# Side-chain swaps in a minibinder against an HPt domain-containing protein

The target is an HPt domain-containing protein from Bacteroidota.

Target sequence: MSLIENTDLFIFDKRLDSKHLYSLYGNDYIWIQEIFRIAHENFAADLSAVREAWNKQDMDGLKRSVHKIKPTFGFIGLPDLQQTCKDLEMAIAAEAPLSAVHNQLQVLLTQCDECAEILEGELSRLIAYNKSAT

Starting minibinder: SPYRPISAEEFDEALANMRRFADRIARDGDSDRELEFARLQVSRYAELFRGQPERRARAVRELASRLGAMFPEHADEFERAGRAV

In silico complex, binder last:
């Protein structure tokens, strides 16, 4: 492999919006690592709150828990997932039928499983990258 | 050092990134998570320009002013952060 490929660039997972990430952070990969660490540390608890609110049929709690996790997706470069959260919030606020809310929630939770994998992998890669840069 | 002096254009871009991040905090709501990100942003920009006191003061004071407006219950905290630089 070329030495240029080895350490000069960090290339995000293709599923993340790298242009959006650059607009927020530039090349401050230490800052990006901090944001991804916070997102990663809170992700399981944030999802658990969503699942618990649904299981209890606590629709206000569901709306609040979806609202809480929503901004994380924008900060880590997943604007489509952020939009999915926004659409679900709006459906709950509009008192959409329970089956429609359930369907949108299932889509969100499936996307969140993929997001958890991305977060863990990217955080590990960021840590290694920043460690080798020093 | 990752904190080598940067060009005026690079500093302007860092301010633009700062503003876009802060605007996203404001757009995406008013929660404990956004407050945590706001505090981290202040700390990060203070550290990023640690060796460039005029740039640090300019960046952190603008940021503190924006974040104090976004989080009025914490305005004194952000005002103190701006004065400290």
């Amino acid at each position: 492999m070329s030495l240029i490929e080895n350490t000069d660039l960090f290339i995000f997972d293709k599923r993340l919006d790298s242009k959006h990430l650059y607009s927020l952070y530039g090349n401050d990969y230490i800052w990006i690592q901090e944001i991804f660490r916070i997102a990663h540390e809170n992700f399981a608890a944030d999802l658990s709150a969503v699942r618990e609110a649904w299981n209890k049929q606590d629709m206000d709690g569901l709306k609040r828990s979806v609202h809480k996790i929503k901004p994380t997706f924008g900060f880590i470069g997943l604007p489509d997932l952020q939009q999915t959260c926004k659409d679900l919030e709006m459906a709950i606020a509009a008192e959409a039928p329970l089956s429609a809310v359930h369907n949108q929630l299932q889509v969100l939770l499936t996307q969140c499983d993929e997001c958890a994998e991305i977060l863990e992998g990217e955080l590990s890669r960021l840590i290694a990258y920043n460690k080798s840069a020093t | 050092s990752p904190y080598r002096p940067i060009s005026a254009e690079e500093f302007d871009e860092a301010l633009a990134n700062m503003r876009r991040f802060a605007d996203r905090i404001a757009r995406d709501g008013d929660s404990d998570r956004e407050l945590e990100f706001a505090r981290l942003q202040v700390s990060r920009y203070a550290e990023l320009f640690r060796g460039q006191p005029e740039r640090r003061a300019r960046a952190v004071r603008e940021l503190a002013s924006r974040l104090g407006a976004m989080f009025p219950e914490h305005a004194d905290e952000f005002e103190r952060a701006g004065r400290a630089v």

Nothing here is measured in the laboratory: every structure and every effect on binding is a computed prediction.

## Step 1: Tyr3Phe + Asp28Gly + Gln41Asn

Owing to Tyr3Phe + Asp28Gly + Gln41Asn, the complex is predicted to weaken greatly. The starting design remains the reference, meaning the best design so far, on which each step builds.

In the reference, binder Asp28 on helix 1 rests against target Pro71 and hydrogen-bonds to target Gln82. Binder Gln41 on helix 2 lies against target Trp31, while binder Tyr3 only grazes the target. The variant cannot be placed reliably, so its contacts are unknown. Glycine removes a side chain and tends to loosen helices, which makes it a suspect, though these swaps cannot be judged separately.

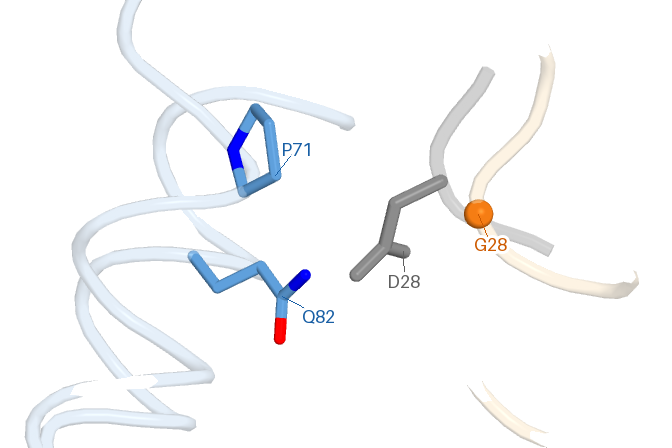
Binder swap Asp28Gly near target Pro71 and Gln82, with the old side chain in gray, the new residue in orange and target residues in blue. Dashes in these pictures mark polar contacts in a single prediction; the text follows the consensus of the predictions, so the two can differ.

## Step 2: Phe21Ala + Asp28Ser + Glu36Gln

Relative to the reference, Phe21Ala + Asp28Ser + Glu36Gln is predicted to strongly disfavor complex formation, and it is dropped.

Binder Phe21, on helix 1, sits among target Leu24, Tyr25, Trp31, Ile35 and Phe75, a hydrophobic patch well suited to an aromatic ring. In the variant the binder shifts, and neither its Ala21 nor its Ser28 holds a contact. Binder position 36 trades packing against target Ile38 for a faint touch on Asn42. Emptying the patch is plausibly the main cost.

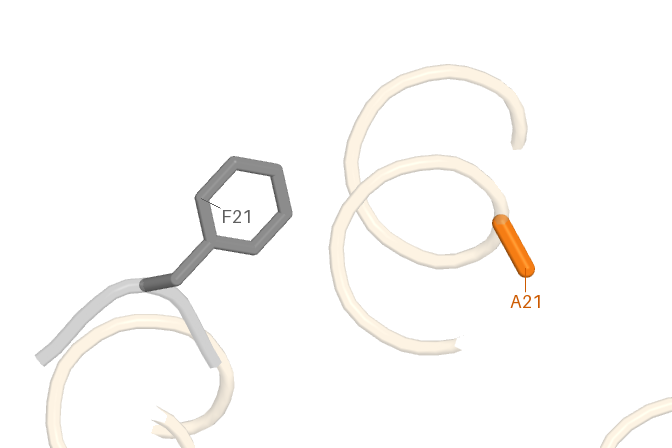
Binder swap Phe21Ala, with the old binder laid onto the new pose.

## Step 3: Arg24Ile

If the binder takes on Arg24Ile, its engagement with the target is expected to stay about the same. The reference is unchanged.

Like the arginine, isoleucine at this helix 1 position lies against target Leu24 and Phe75, but it cannot hydrogen-bond to target Gln82. This suggests that the arginine's bond brings little net benefit, as is common for polar groups that could bond with water instead.

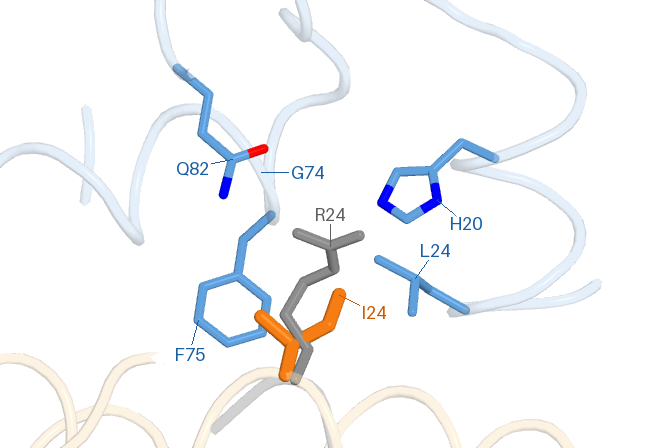
Binder swap Arg24Ile among target His20, Leu24, Gly74, Phe75 and Gln82.

## Step 4: Glu13Gln + Asn17Ile + Asp28Glu

With Glu13Gln + Asn17Ile + Asp28Glu, the modelled complex weakens, so the reference stays.

All three sit on binder helix 1. Position 13 loses its hydrogen bond and packing with target Tyr22, and position 17 moves from target Leu24 to Met1 and Tyr25. Binder Glu28 keeps the aspartate's partners and also reaches target Phe75. The new packing may not repay what is lost at Tyr22.

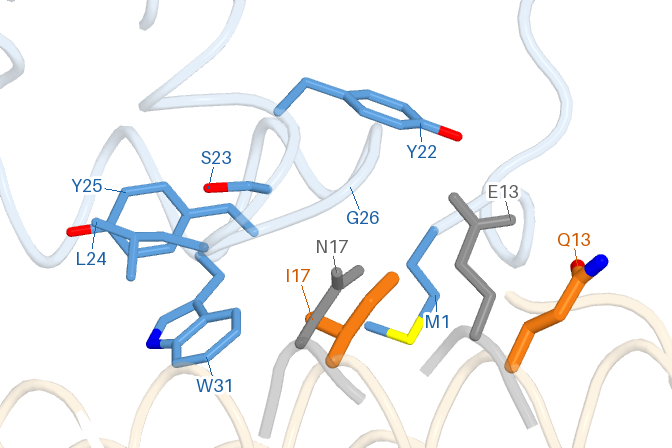
Binder swaps Asn17Ile and Glu13Gln near target Met1, Tyr22, Leu24 and Tyr25.

## Step 5: Asp30Ala + Glu34Gln + Phe37Met

Compared with the reference, Asp30Ala + Glu34Gln + Phe37Met makes complex formation far less favorable in the prediction and is set aside.

On helix 2, binder Phe37 covers target Ile35, Ile38 and Phe75, and binder Glu34 leans on target Pro71. The binder's loop residue Asp30 skims target His67. No dependable arrangement emerges for the variant. One possible reason is that flexible methionine replaces a broad, rigid ring poorly.

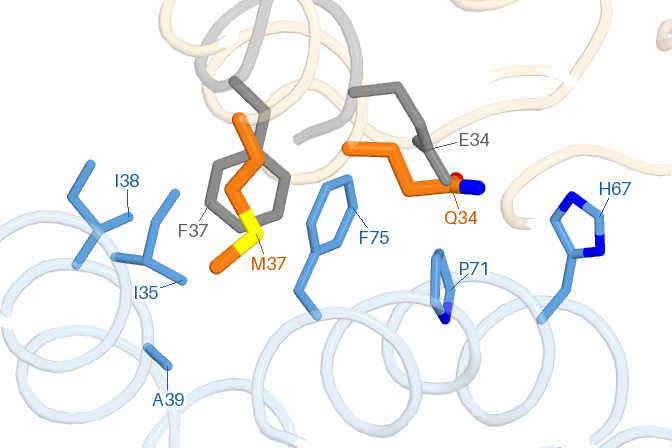
Binder swaps Phe37Met and Glu34Gln near target Ile35, Ile38, His67, Pro71 and Phe75.

## Step 6: Phe21Tyr + Arg24Glu + Arg44Ile

If the binder takes on Phe21Tyr + Arg24Glu + Arg44Ile, its predicted engagement is severely impaired. The reference stands.

Binder Arg44, on helix 2, forms a salt bridge with the target's Asp28 and lies along target Ile30 and Trp31. Isoleucine cannot supply that charge, and tyrosine at binder position 21 would bring a hydroxyl into the hydrophobic patch. The swap at binder position 24 reverses a charge beside target Phe75. The variant's placement is too uncertain to show which change matters.

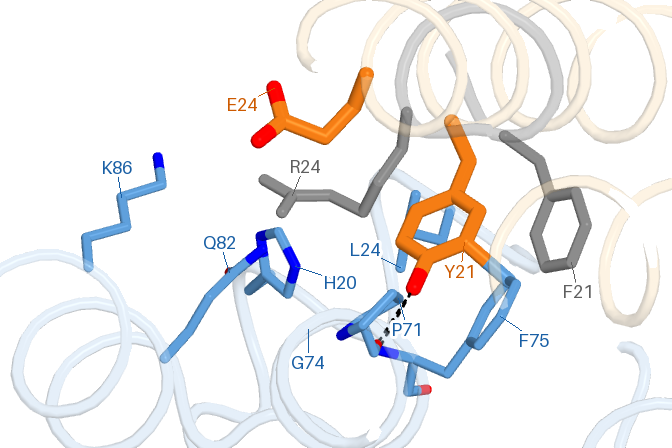
Binder swaps Phe21Tyr and Arg24Glu near target His20, Leu24, Phe75 and Gln82.

## Step 7: Arg24Glu

Owing to Arg24Glu alone, the complex is predicted to strengthen, and this design becomes the reference.

Binder Glu24 stays against target Phe75 but gives up the arginine's contacts with Leu24 and Gln82. Nearby, binder Arg27 now hydrogen-bonds to target Gln82, and binder Asn17 to the backbone of target Tyr22 and Ser23, although some packing on target Pro71 and Ile38 is lost. The gain may come from this rearrangement. Simply removing arginine seems insufficient, since isoleucine brings no gain. The result also points to the other swaps, or the combination, as the trouble in step 6.

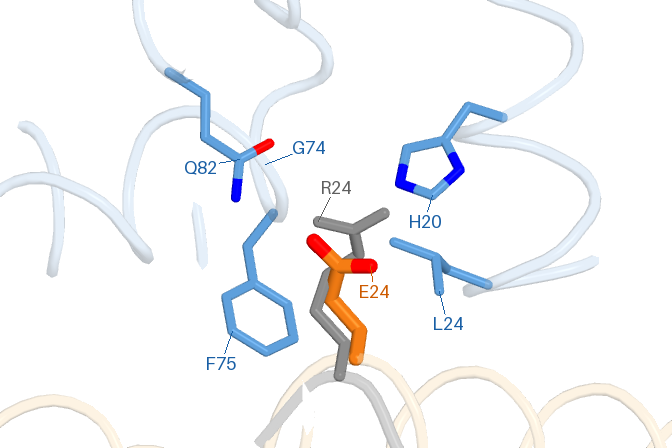
Binder swap Arg24Glu among target His20, Leu24, Gly74, Phe75 and Gln82.

## Step 8: Glu10Leu + Arg20Ile + Gln52Val

Relative to the new reference, Glu10Leu + Arg20Ile + Gln52Val is computed to strongly disfavor binding and is not kept.

On helix 1, binder Ile20 still touches target Ser23 but lacks the arginine's hydrogen bond to its backbone. Binder Leu10 finds target Met1, while the binder's loop position 52 loses its faint contact. The bond from binder Arg27 to target Gln82 also disappears. Lost polar contacts may outweigh the added hydrophobic ones.

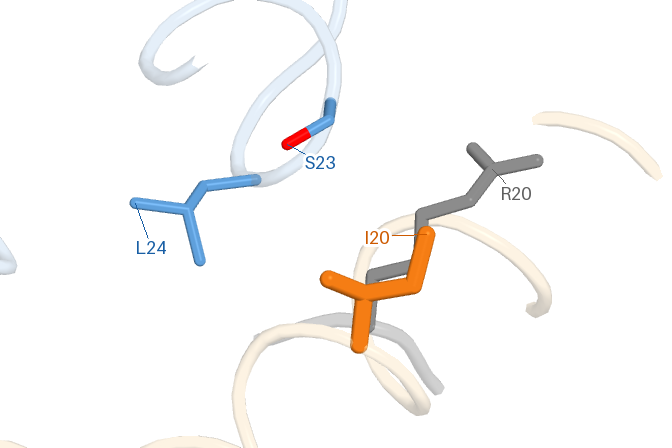
Binder swap Arg20Ile beside target Ser23 and Leu24.

## Step 9: Pro5Arg + Leu40Ala + Ala81Ile

If the binder takes on Pro5Arg + Leu40Ala + Ala81Ile, its engagement is expected to be roughly preserved. The reference stays.

Binder positions 5 and 81 have no lasting target contact before or after. On helix 2, binder Ala40 touches target Trp31 as the leucine does, so a large side chain seems unnecessary there. Packing on target Ile38 returns while binder Asn17 loses its bonds to the target backbone, perhaps an even trade.

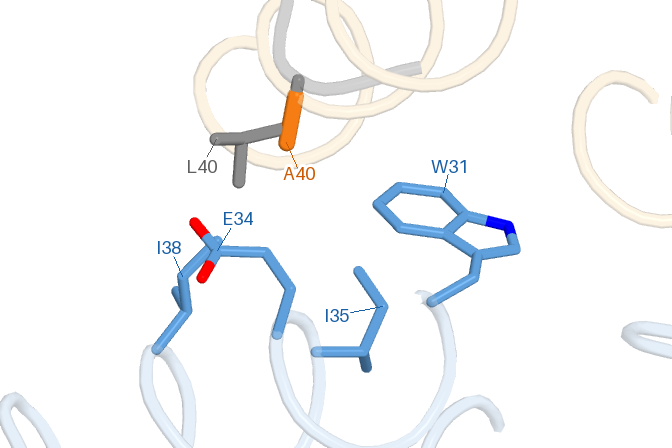
Binder swap Leu40Ala near target Trp31, Glu34, Ile35 and Ile38.

## Step 10: Glu10Leu + Phe21Ile + Leu48Met

With Glu10Leu + Phe21Ile + Leu48Met, the predicted complex weakens sharply, and the swaps are discarded.

Binder Ile21 reaches target Leu24 and Trp31 but misses Tyr25, Ile35 and Phe75, which the ring touches. Binder position 48 leaves target Met1, position 10 stays out of contact, and binder Asn17 loses its bonds to the target backbone. Being hydrophobic is apparently not enough at binder position 21, where shape and reach probably matter too.

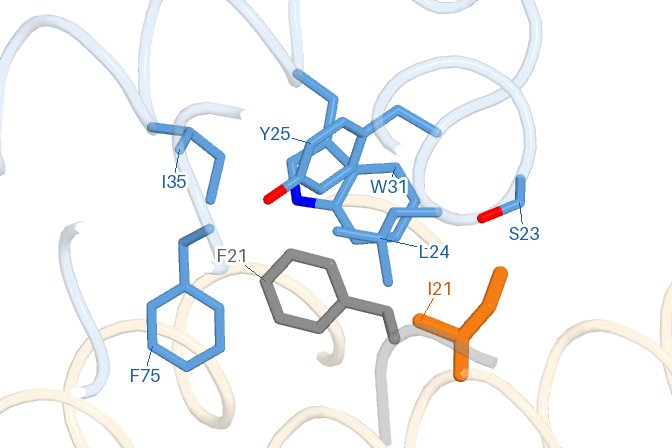
Binder swap Phe21Ile among target Leu24, Tyr25, Trp31, Ile35 and Phe75.

## Step 11: Glu10Pro + Phe21Tyr + Leu40Glu

Against the reference, Glu10Pro + Phe21Tyr + Leu40Glu is predicted to make complex formation much less favorable, so nothing carries forward.

The binder shifts, and none of the new residues keeps a target contact. Each has a possible cost: proline can disrupt helix 1, tyrosine adds a polar group at the hydrophobic patch, and glutamate puts a charge beside target Trp31.

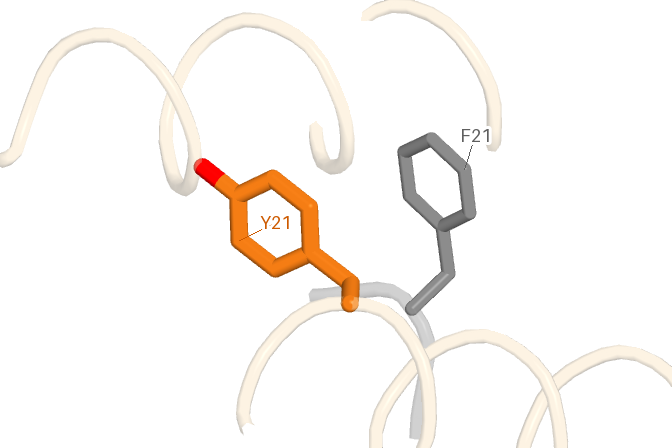
Binder swap Phe21Tyr, with the old binder superimposed on the new pose.

## Step 12: Arg20Phe + Asp28Glu + Gln52Val

If the binder adopts Arg20Phe + Asp28Glu + Gln52Val, its engagement is expected to be impaired. The reference holds.

Binder Phe20 spreads over target His20, Ser23 and Leu24 but cannot bond to the Ser23 backbone. Binder Glu28 retains the reference's salt bridge to target Lys70, yet loses the packing there and the hydrogen bond to Gln82. Binder Arg27 also releases Gln82, and binder Val52 makes no stable contact. As in step 8, extra packing seems a poor substitute for well-placed hydrogen bonds.

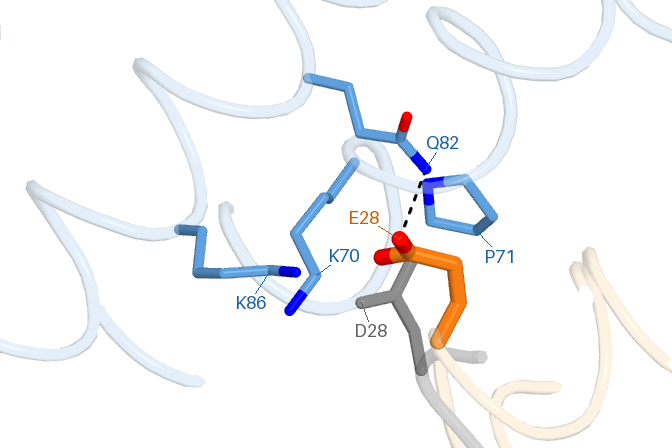
Binder swap Asp28Glu near target Lys70, Pro71, Gln82 and Lys86.

## Step 13: Glu24Lys + Phe37Trp + Tyr45Met

Owing to Glu24Lys + Phe37Trp + Tyr45Met, the modelled complex weakens greatly, and the variant is dropped.

Binder Lys24 and Trp37 both touch more of the target, with the tryptophan adding Ile38 and Pro71. Binder position 45 loses a slight touch on target Trp31, and binder Asn17 loses its bonds to the target backbone. These contacts do not readily explain so large a drop. Restored positive charge or a bulkier ring may unsettle the fit.

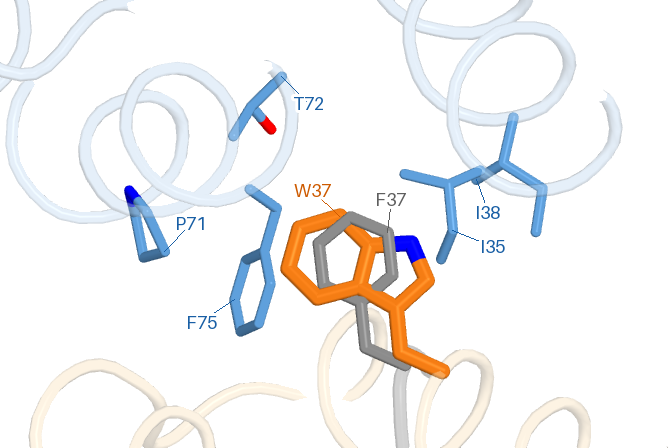
Binder swap Phe37Trp among target Ile35, Ile38, Pro71, Thr72 and Phe75.

## Step 14: Asn17His

Relative to the reference, Asn17His leaves predicted complex formation essentially unaffected, and the reference is retained.

Binder His17 keeps the hydrogen bonds to the backbone of target Tyr22 and Ser23, adds one to Gly26, and lays its ring along this stretch. Histidine seems to fit, but a wider set of contacts need not mean a better design.

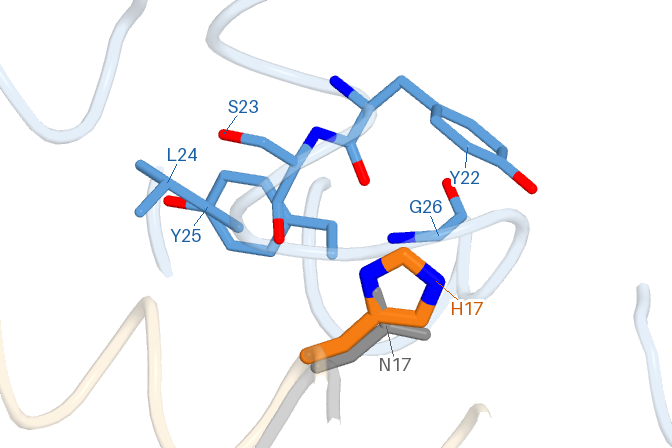
Binder swap Asn17His beside target Tyr22, Ser23, Leu24, Tyr25 and Gly26.

## Step 15: Pro5Ile + Phe21Lys + Asp28Lys

If the binder takes on Pro5Ile + Phe21Lys + Asp28Lys, its engagement is predicted to suffer badly. The reference stays.

The variant has no trustworthy placement, so only the old contacts offer clues. Binder position 5 makes none. Binder Lys21 would bury a charge in the hydrophobic patch, and binder Lys28 would face target Lys70, likely turning attraction into repulsion.

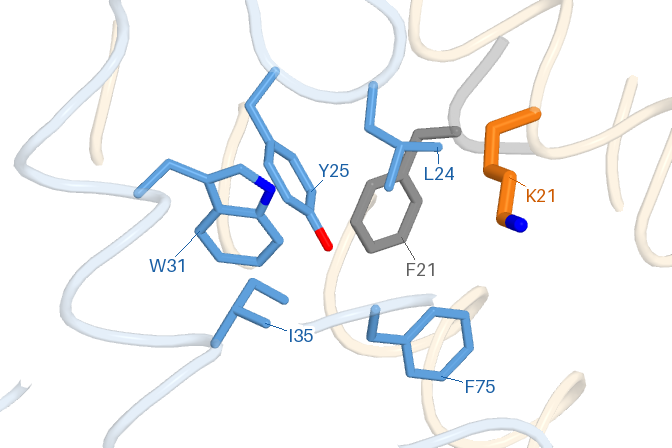
Binder swap Phe21Lys among target Leu24, Tyr25, Trp31, Ile35 and Phe75.

## Step 16: Asn17His + Glu34Ser + Leu40Ala

With Asn17His + Glu34Ser + Leu40Ala, the complex is predicted to strengthen, and this design becomes the reference.

Binder His17 bonds to the target backbone as in step 14, and binder Ala40 stays against target Trp31. Binder Ser34 only brushes target Pro71, against which the glutamate rests. Binder Asp28 now settles onto Pro71 and exchanges its salt bridge with target Lys70 for a backbone hydrogen bond, while binder Arg27 lets go of target Gln82.

Neither Asn17His nor Leu40Ala comes with a gain earlier, so it is tempting to credit serine for making room near Pro71. That swap is never tried alone, however, and the gain belongs to the combination.

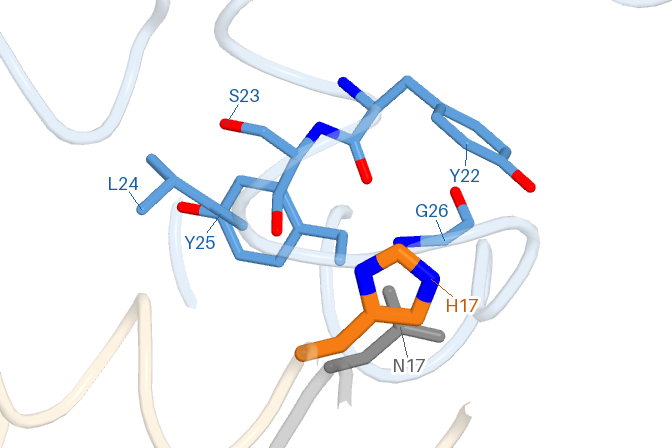
Binder swap Asn17His along the target stretch from Tyr22 to Gly26.

## The resulting design

The best design overall carries Asn17His + Arg24Glu + Glu34Ser + Leu40Ala. It is predicted to bind better than the start, and its interface is modelled with confidence.

Final sequence: SPYRPISAEEFDEALAHMRRFADEIARDGDSDRSLEFARAQVSRYAELFRGQPERRARAVRELASRLGAMFPEHADEFERAGRAV

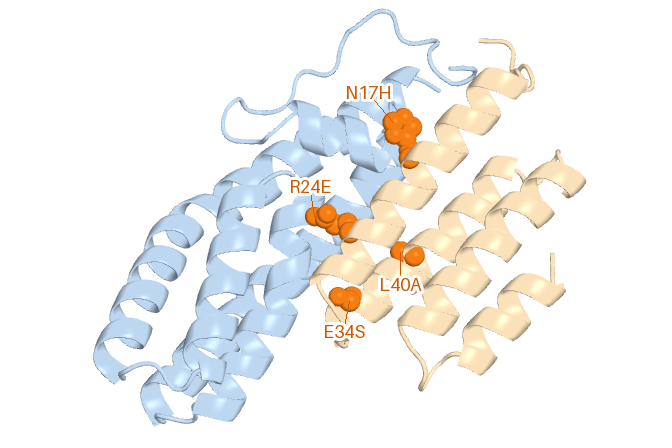
The whole final complex, with the target in pale blue, the binder in pale orange and side chains that differ from the start as orange spheres.

## What this target wants from a binder

The predictions favor a hydrophobic center built on phenylalanines at binder positions 21 and 37. The first meets target Tyr25, Trp31, Ile35 and Phe75, and the second extends the cover to Ile38, Pro71 and Thr72. Binder Ile25 adds packing on target Phe75, and binder Gln41 and a small Ala40 lie against target Trp31.

Around this center, they favor polar side chains. Histidine or asparagine at binder position 17 and arginine at 20 bond to the target backbone around Ser23. Glutamate at binder position 24, the only swap to help on its own, ends up hydrogen-bonded to target His20 and Gln82. A short aspartate suits binder position 28, beside target Lys70 and Gln82, and serine is accommodated at binder position 34. Binder Arg33 and Arg44 form salt bridges with target Asp46 and Asp28 respectively, though neither is tested in isolation.

The predictions argue against replacing either phenylalanine, making binder position 20 hydrophobic, or altering binder Asp28. These warnings all come from combined swaps, and the best supported concerns binder Phe21: every design with alanine, isoleucine, tyrosine or lysine there is predicted to bind far worse.